# Editing a nanobody against a TonB C-terminal domain protein

The starting design is a 126-residue nanobody (VHH) that finds no reliable position on its target, a TonB C-terminal domain-containing protein from a Verrucomicrobiota bacterium. All structures and binding outcomes here come from computed models of the complex, not from measurement.

Target sequence: MSGNITNRGISSVNALGTPLGRYEKILKDSIGSRWYSYVDQKRDLISIGTLQLRFDVDRSGRVKNLKITENTSNESFANICVQSVLESQLPPIPDDLANTLPTEGLEIEGMNFIIYPN

Starting nanobody: QVQLVESGGGPVEAGGSLRLSCAASGRTYSITAWAWFRQAPGKEREFLSVLNSFLGSTSIADSVKGRFTMSRDPAKITVYLQMNGLKPEDTAVYYCAAASNVPPPDYDPSEVYDDWGQGTQVTVSS

Modelled complex:
């Protein structure tokens, strides 16, 4: 069983030379580290499919307004994906990015968590 | 959009028991927490119980602790409220509610719900 995390909705500015792109990479890597560990631990409980999350990240790096916007897998998979986001320890948003964001912070419109067939 | 339908209400004698059901349909994958509330005539809506899908725990209001138990059928998109030792004071319309945001760790369990059922009447006679 293999899987991947992709980030929809904001990935059109994937340029590593931008403050947004650099922070998105940090965010994805931090969440991914926990997610892959959970997937490995609980692989017998999760099914093939895709789950999509949306959330905000405030300036301090705290996750807010987390919602499941799609799930074609099972509830155990949803628990893994949500816990991976909630337990990630994101750094504060750097000032050069934060100054461009609304008061609510950075919106992650769609982060996909995917489990592929073998 | 989630649709919630309560059932299982009705008349019951004091000391009796009822089990309420709340079945969900629609975008049910979006449900992150389930709750029961009630509203007696002329009173404000009262929080009774919450089941948080991600913490795996329930919280129950002190006014009904020991008498009411909230549970979920893991095979179905349905939650229950088991009500024992019913009193005339429990007479109310009982509502099921659902949240779509994952509740923050310090959330107020009375305040996070986006979708509500129409309610089911419970009437406890003495």
């Amino acid at each position: 069983m293999s899987g991947n995390i992709t980030n929809r909705g904001i990935s059109s500015v994937n340029a590593l030379g931008t403050p947004l792109g650099r922070y998105e990479k940090i965010l994805k890597d931090s969440i991914g580290s926990r997610w892959y560990s959970y997937v490995d631990q609980k692989r017998d409980l999760i099914s093939i499919g895709t789950l999509q999350l949306r959330f905000d990240v405030d300036r301090s790096g705290r996750v807010k307004n987390l919602k499941i916007t799609e799930n074609t897998s099972n509830e155990s998979f949803a628990n893994i994906c949500v816990q991976s986001v909630l337990e990630s320890q994101l750094p504060p948003i750097p000032d050069d990015l934060a100054n461009t964001l609304p008061t609510e912070g950075l919106e992650i419109e769609g982060m996909n968590f995917i489990i592929y067939p073998n | 959009q989630v649709q919630l339908v309560e059932s299982g209400g009705g008349p019951v004698e004091a000391g009796g028991s009822l089990r309420l059901s709340c079945a969900a349909s629609g975008r049910t994958y979006s449900i992150t927490a389930w709750a029961w509330f009630r509203q007696a005539p002329g009173k404000e809506r009262e929080f009774l119980s919450v089941l948080n899908s991600f913490l795996g725990s329930t919280s129950i209001a002190d006014s009904v602790k020991g008498r009411f138990t909230m549970s979920r059928d893991p095979a179905k998109i349905t939650v229950y409220l088991q009500m024992n030792g019913l009193k005339p004071e429990d007479t109310a319309v009982y509502y099921c509610a659902a949240a779509s945001n994952v509740p923050p760790p310090d959330y107020d369990p009375s305040e996070v719900y986006d979708d509500w059922g129409q309610g089911t009447q419970v009437t406890v006679s003495s």

Residues are numbered sequentially along each chain, not by an antibody scheme. Every edit is to the binder, and each variant is built on the current lead, initially the starting design.

## Y29N, S30A and F54L

The first variant removes aromatic rings from CDR1 (Tyr29) and CDR2 (Phe54), along with the hydroxyl of Ser30. With the starting pose unsettled, none of these has assignable contacts. Computationally, the variant binds unfavorably compared with the current lead. Its own placement is also uncertain, so contacts cannot explain the loss.

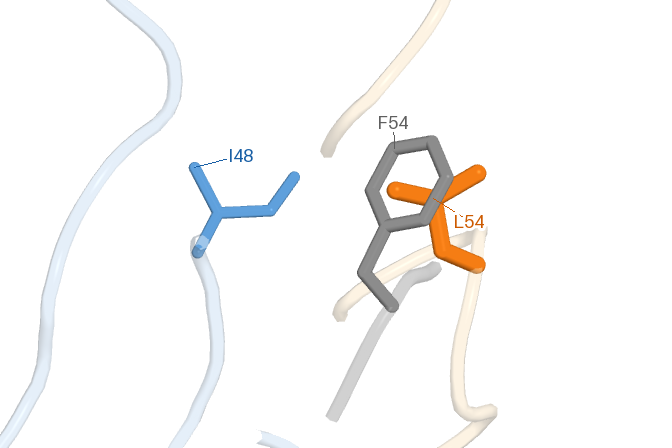
F54L near target Ile48, with the old binder laid onto the new pose, the old side chain gray, the new one orange and the target blue. In every panel, a dashed line is a polar contact in that particular model; the text follows the consensus of the predictions, so the two can differ.

## N101D

This edit turns the neutral amide of Asn101 in CDR3 into a carboxylate of similar size. In the prediction, N101D seems to diminish affinity. No dependable pose shows what the added charge would face.

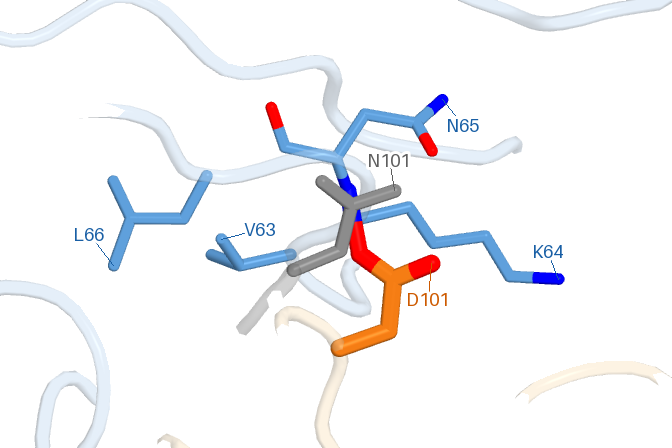
N101D near target Val63, Lys64, Asn65 and Leu66, with the old binder laid onto the new pose.

## Y29N, S53Y and N101F

CDR1 loses the ring of Tyr29, while the polar Ser53 in CDR2 and Asn101 in CDR3 become aromatic. With these edits, predicted affinity for the target falls. The new rings do not give the nanobody a definite site.

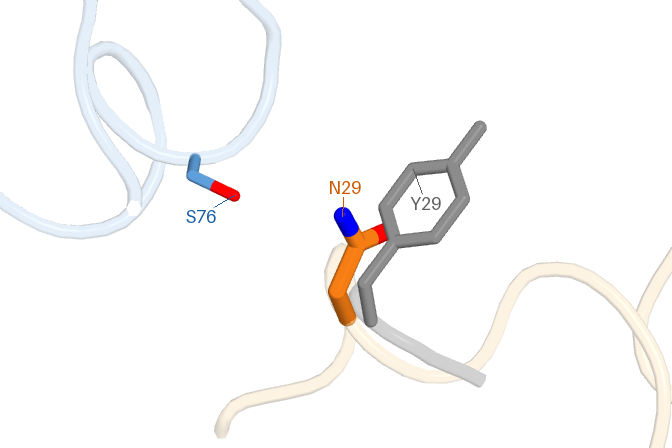
Y29N near target Ser76, with the old binder laid onto the new pose.

## Y29H, S100L and N101H

Histidines replace Tyr29 and Asn101, and Ser100 in CDR3 becomes a hydrophobic leucine. The computed effect on binding is negative. The complex remains too uncertain to suggest a cause.

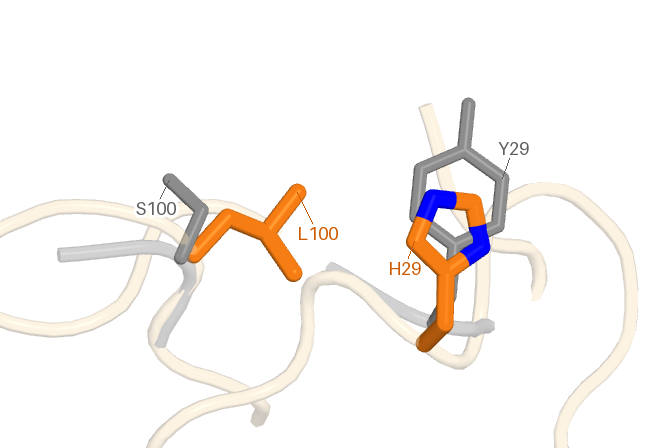
Y29H and S100L, with the old binder laid onto the new pose and no target residue close enough to draw.

## Y29S, S53L and N101Y

Tyr29 shrinks to serine, while Ser53 and Asn101 gain bulk. In terms of modelled binding, these edits presumably make the binder inferior to the current lead. Enlarging positions 53 and 101 while trimming 29 again leaves the pose unresolved.

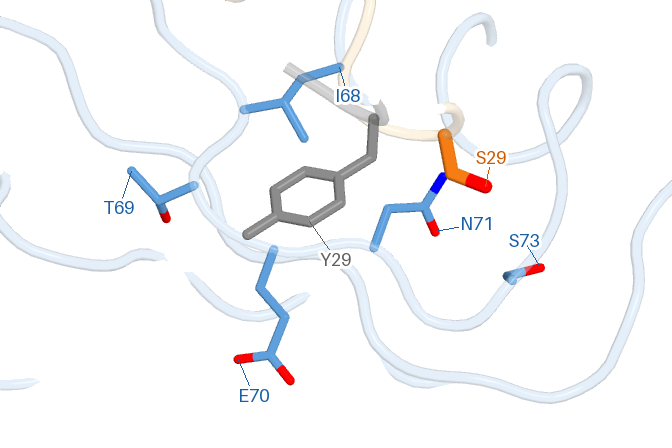
Y29S near target Ile68, Thr69, Glu70, Asn71 and Ser73.

## R27S, Y29F and F54H

CDR1 gives up the charge of Arg27 and the hydroxyl of Tyr29, and Phe54 becomes a smaller, more polar ring. Computationally, this binder compares unfavorably with the current lead. There are no trustworthy contacts with which to divide the loss among the edits.

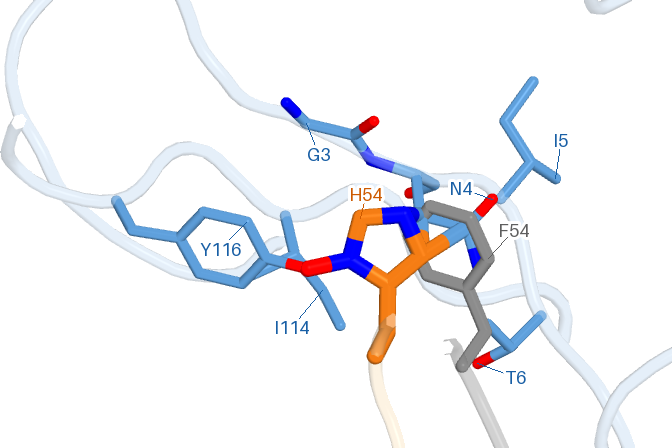
F54H near target Gly3 to Thr6, Ile114 and Tyr116, with the old binder laid onto the new pose.

## R27K, F54R and N101S

Position 27 stays positive, Phe54 trades its ring for a positive charge, and Asn101 shortens to serine. The combination seems to diminish predicted affinity. The models still do not settle on a binding mode.

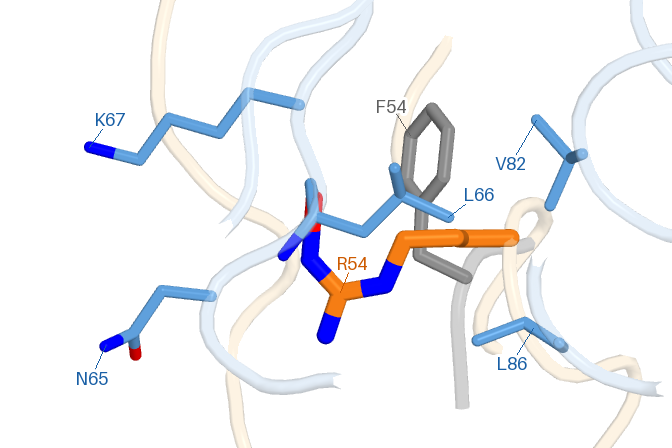
F54R near target Asn65, Leu66, Lys67, Val82 and Leu86, with the old binder laid onto the new pose.

## T32D, D106N and D108G

An acid replaces Thr32 in CDR1, while CDR3 loses the charges of Asp106 and Asp108. With this redistribution, computed affinity falls. No clear interface emerges, and the starting design remains the current lead.

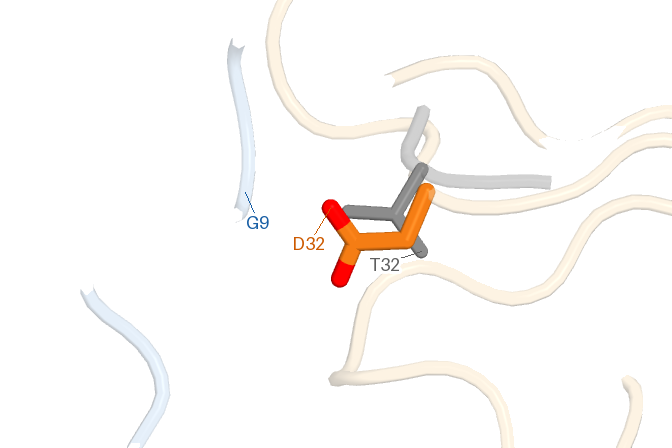
T32D near target Gly9, with the old binder laid onto the new pose.

## F54M, V102I and P103T

Phe54 becomes a flexible methionine, and in CDR3 Val102 gains a carbon and Pro103 becomes threonine. The predicted effect on binding is positive, and this variant becomes the current lead.

A defined pose now appears. Binder Ile102 makes a backbone-to-backbone hydrogen bond with target Leu66 and rests against Leu66 and Val82. Binder Thr103 hydrogen-bonds to the backbone of target Asn65 and Leu66, and Met54 lies on the target helix at Ala78 and Val82. Replacing proline supplies both a hydroxyl and a backbone NH, which may let CDR3 pair with this loop while isoleucine adds hydrophobic cover. No single edit can be given the credit.

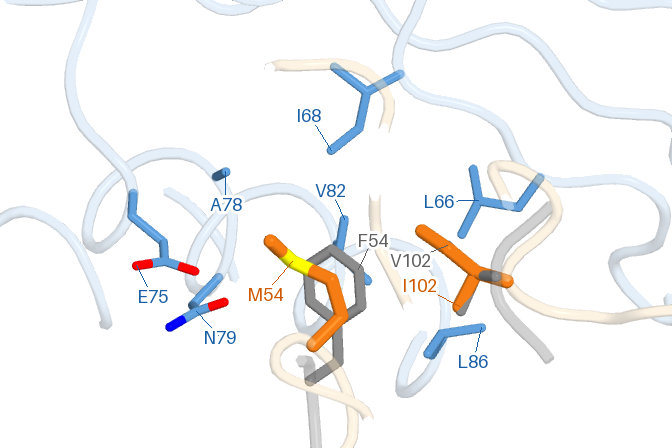
F54M and V102I near target Leu66, Ile68, Ala78, Asn79 and Val82.

## N101D alongside Ile102 and Thr103

Binder Asn101, changed again to aspartate, now hydrogen-bonds to target Asn65 and lies against Asn65 and Lys67. In terms of predicted binding, N101D presumably makes the binder far inferior to the current lead. The defined pose is lost. Aspartate lacks the amide's hydrogen-bond donor, which may matter in this particular background.

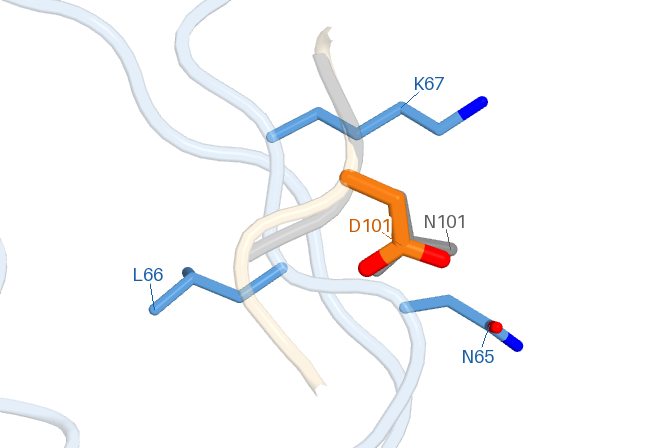
N101D near target Asn65, Leu66 and Lys67.

## S53R, M54F and N101D

Here N101D comes with two CDR2 edits. Binder Ser53 only grazes target Glu75 and Asn79, Met54 covers Ala78 and Val82, and Asn101 bonds to Asn65. Computationally, the variant binds favorably compared with the current lead, and all three edits are carried forward.

Arg53 forms a salt bridge with target Glu75. The restored Phe54 spreads over target Ile68, Ala78, Asn79 and Val82, and its backbone hydrogen-bonds to Gln83. Asp101 still touches target Asn65 and Lys67, but the bond to Asn65 is gone. Since N101D alone is harmful, the gain probably comes from the CDR2 pair, whose hold on the helix may make the aspartate tolerable.

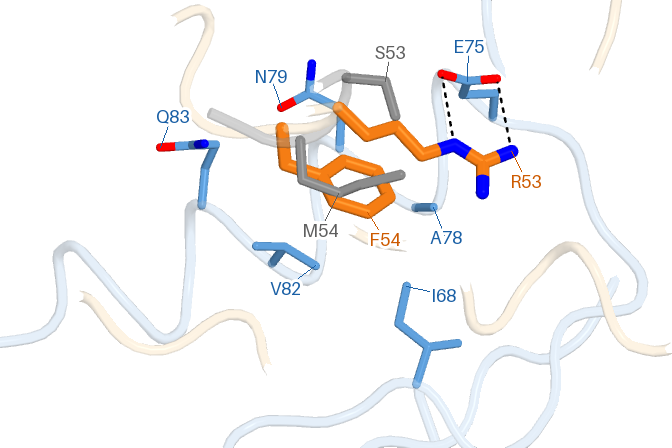
M54F and S53R near target Ile68, Glu75, Ala78, Asn79, Val82 and Gln83.

## S110A

This edit removes the hydroxyl of Ser110, a CDR3 residue with no persistent target contact. S110A seems to enhance modelled affinity and joins the current lead. Ala110 does not engage the target either, so contacts do not explain the gain.

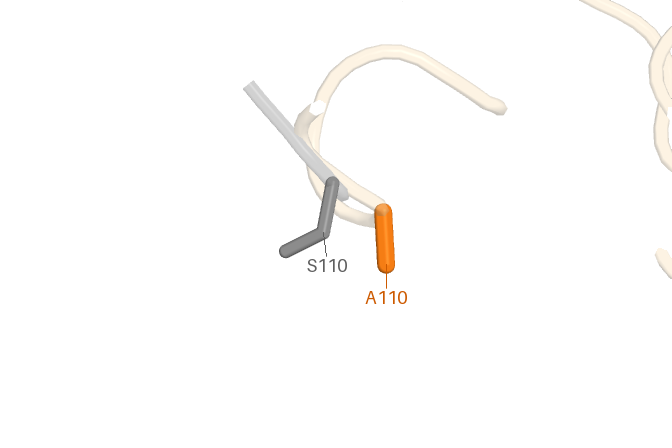
S110A, with no target residue close enough to draw.

## F54M, L55K and I102V

Binder Phe54, on the target patch from Ile68 to Val82, returns to methionine. Leu55, which brushes target Gln83 and Leu86, becomes lysine, and Ile102, against target Leu66 and Val82, shortens to valine. With these edits, predicted affinity falls sharply.

No reliable pose survives. Methionine at 54 supported a pose earlier, so the cause may be the new charge, the shorter residue at 102, or the weakening of both partners of target Val82 at once.

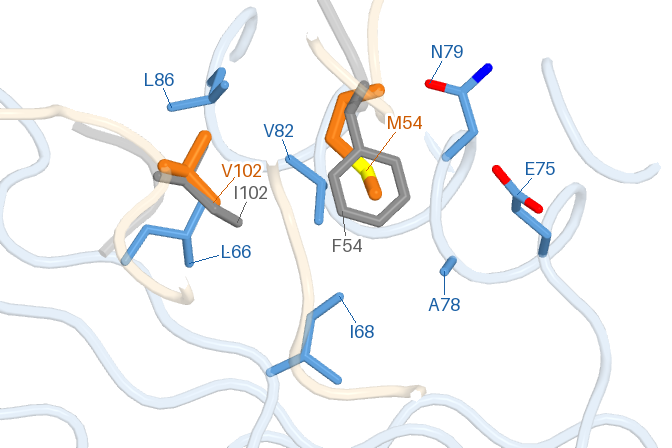
F54M and I102V near target Leu66, Ile68, Ala78, Val82 and Leu86.

## Y29F, L55P and I102T

Binder Tyr29, lying along target Thr69, Glu70 and Asn71, loses its hydroxyl. The peripheral Leu55 becomes proline, and Ile102, on target Leu66 and Val82, becomes threonine. The computed effect on binding is strongly negative.

The binder's placement becomes uncertain. A polar threonine plausibly suits those hydrophobic neighbours poorly, and proline may distort CDR2 beside Phe54, but their effects are not separated.

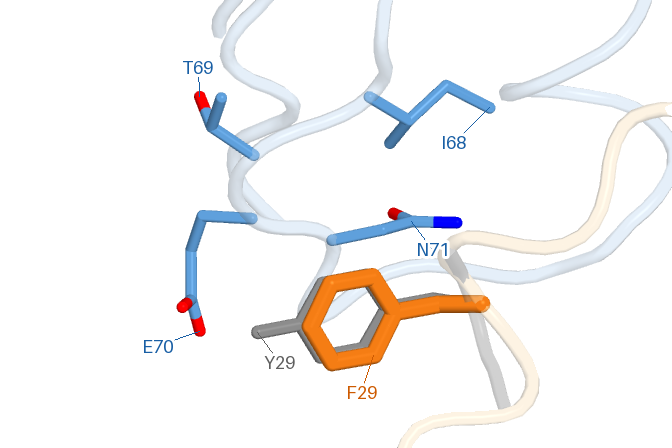
Y29F near target Ile68, Thr69, Glu70 and Asn71.

## F54W, S100L and D101K

All three side chains grow. Binder Phe54 sits on target Ile68 and the helix, Ser100 skims Leu66 and Lys67, and Asp101 now touches Asn65 and hydrogen-bonds to the Leu66 backbone. In terms of modelled binding, the variant is presumably far inferior to the current lead.

Trp54 keeps the patch and reaches target Glu75, Leu100 still makes only glancing contact, and Lys101 lies against target Asn65 and Lys67. Binder Tyr29 gains contact with target Ile68. However, Ile102 leaves target Val82, and Thr103 loses its bonds to the target backbone. Extra bulk, or a positive charge beside target Lys67, may push CDR3 out of place.

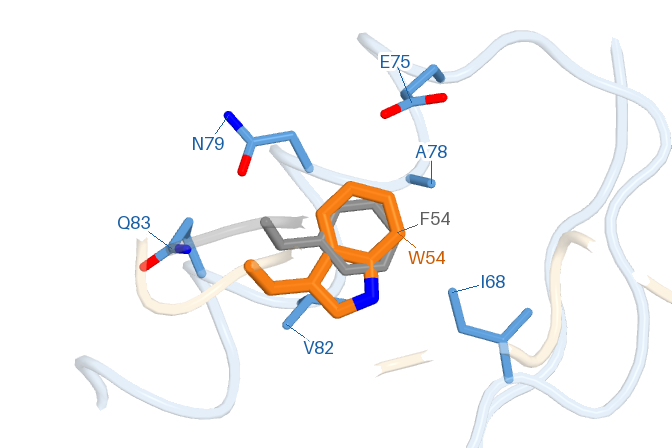
F54W near target Ile68, Glu75, Ala78, Asn79, Val82 and Gln83.

## Y29H, S100N and D101T

These edits replace Tyr29, on the target strand from Thr69 to Asn71, and Ser100 and Asp101, beside target Asn65 to Lys67. Computationally, the variant binds unfavorably compared with the current lead.

His29 touches target Glu70 and Asn71, and both it and binder Arg27 hydrogen-bond to the Thr69 backbone. Asn100 stays marginal, and Thr101 meets target Asn65 and Lys67. Binder Thr103 again loses its bonds to target Asn65 and Leu66, which suggests that new CDR1 bonds do not make up for a loosened CDR3.

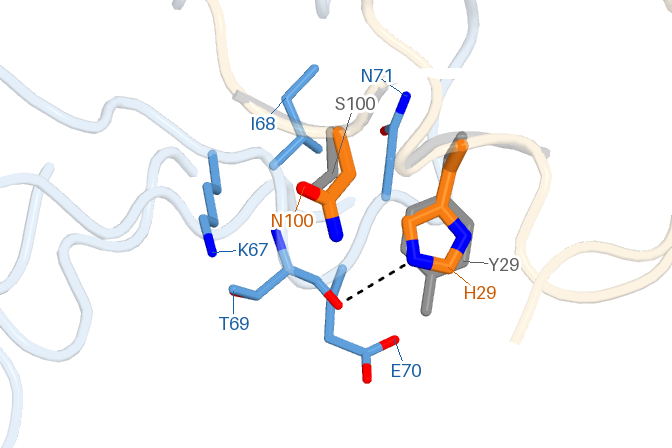
Y29H and S100N near target Lys67, Ile68, Thr69, Glu70 and Asn71.

## Y29D, L55G and T103V

Tyr29, against target Glu70 and its neighbours, becomes an acid, and the lightly engaged Leu55 loses its side chain. Thr103, bonded to the backbone of target Asn65 and Leu66, swaps its hydroxyl for a methyl. The edits seem to diminish predicted affinity greatly.

The models no longer place the binder reliably. Repulsion from target Glu70, a floppier CDR2 and the missing hydroxyl are all plausible contributors.

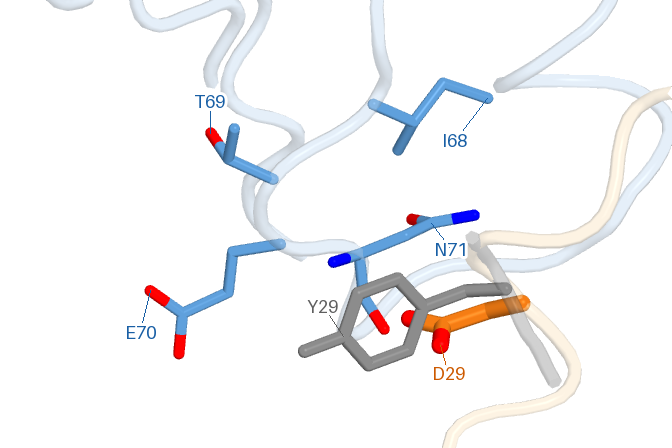
Y29D near target Ile68, Thr69, Glu70 and Asn71, with the variant laid onto the earlier design's pose.

## Y29F, T32A and P105D

Tyr29, along target Thr69 to Asn71, becomes phenylalanine. Thr32 in CDR1 and Pro105 in CDR3, neither in lasting contact with the target, become alanine and aspartate. With these edits, computed affinity rises, and all three are kept.

Phe29 holds the same stretch of strand and adds target Ile68, while Ala32 and Asp105 stay off the interface. Binder Arg27 gains a hydrogen bond to the target Thr69 backbone, and Thr103 settles against target Leu66, though Asp101 loses its bond there. The less polar ring may suit Ile68, but the other edits could act through loop shape. Y29F also occurs in two losing variants, so its own contribution is uncertain.

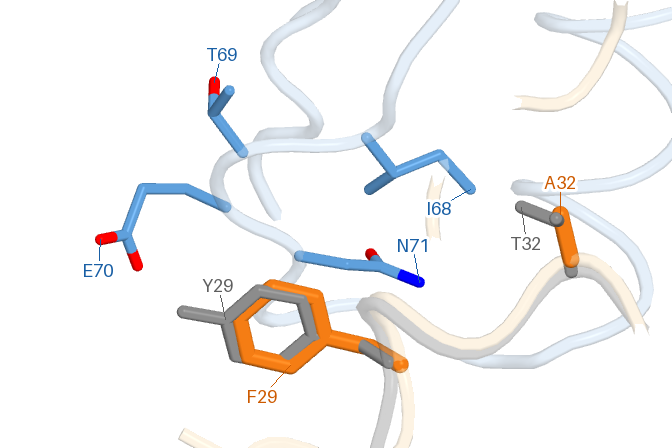
Y29F and T32A, shown with target Ile68, Thr69, Glu70 and Asn71.

## Y29F, T32A, S53R, N101D, V102I, P103T, P105D and S110A together

This last variant is the best design overall. It has a confidently modelled interface and is predicted to bind far better than the start.

Final nanobody: QVQLVESGGGPVEAGGSLRLSCAASGRTFSIAAWAWFRQAPGKEREFLSVLNRFLGSTSIADSVKGRFTMSRDPAKITVYLQMNGLKPEDTAVYYCAAASDITPDDYDPAEVYDDWGQGTQVTVSS

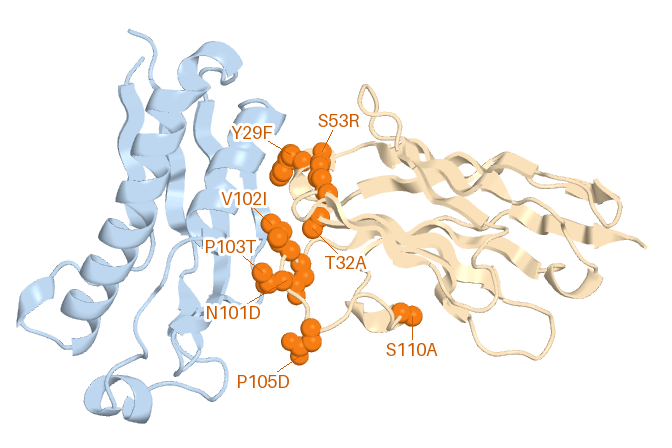
The whole final complex, with the target pale blue, the binder pale orange and the side chains that differ from the start as orange spheres.

## What this target wants from a binder

The predictions favor a binder that spans the target's loop and strand from Asn65 to Asn71 and the helix from Glu75 to Leu86. In CDR3, they favor a hydrophobic isoleucine at 102, pairing with the backbone of target Leu66 and touching Val82, and a hydrogen-bonding threonine at 103 for the backbone of Asn65 and Leu66.

In CDR2, they favor phenylalanine at 54 over target Ile68, Ala78, Asn79 and Val82, with arginine at 53 facing Glu75. The binder's framework Arg72 forms a salt bridge with the same glutamate. In CDR1, they favor a nonpolar ring at 29 along the strand, with Arg27 bonding to the target Thr69 backbone and pairing with Glu70.

The models disfavor variants with a smaller or polar residue at 102, valine at 103, aspartate at 29, lysine, proline or glycine at 55, or added bulk at 54, 100 and 101 together. These warnings all come from combined edits. Position 101 depends on context, since aspartate loses on its own and is accepted alongside Arg53 and Phe54. Overall, the predictions favor keeping CDR3 bonded to the target backbone over gaining contacts elsewhere at its expense.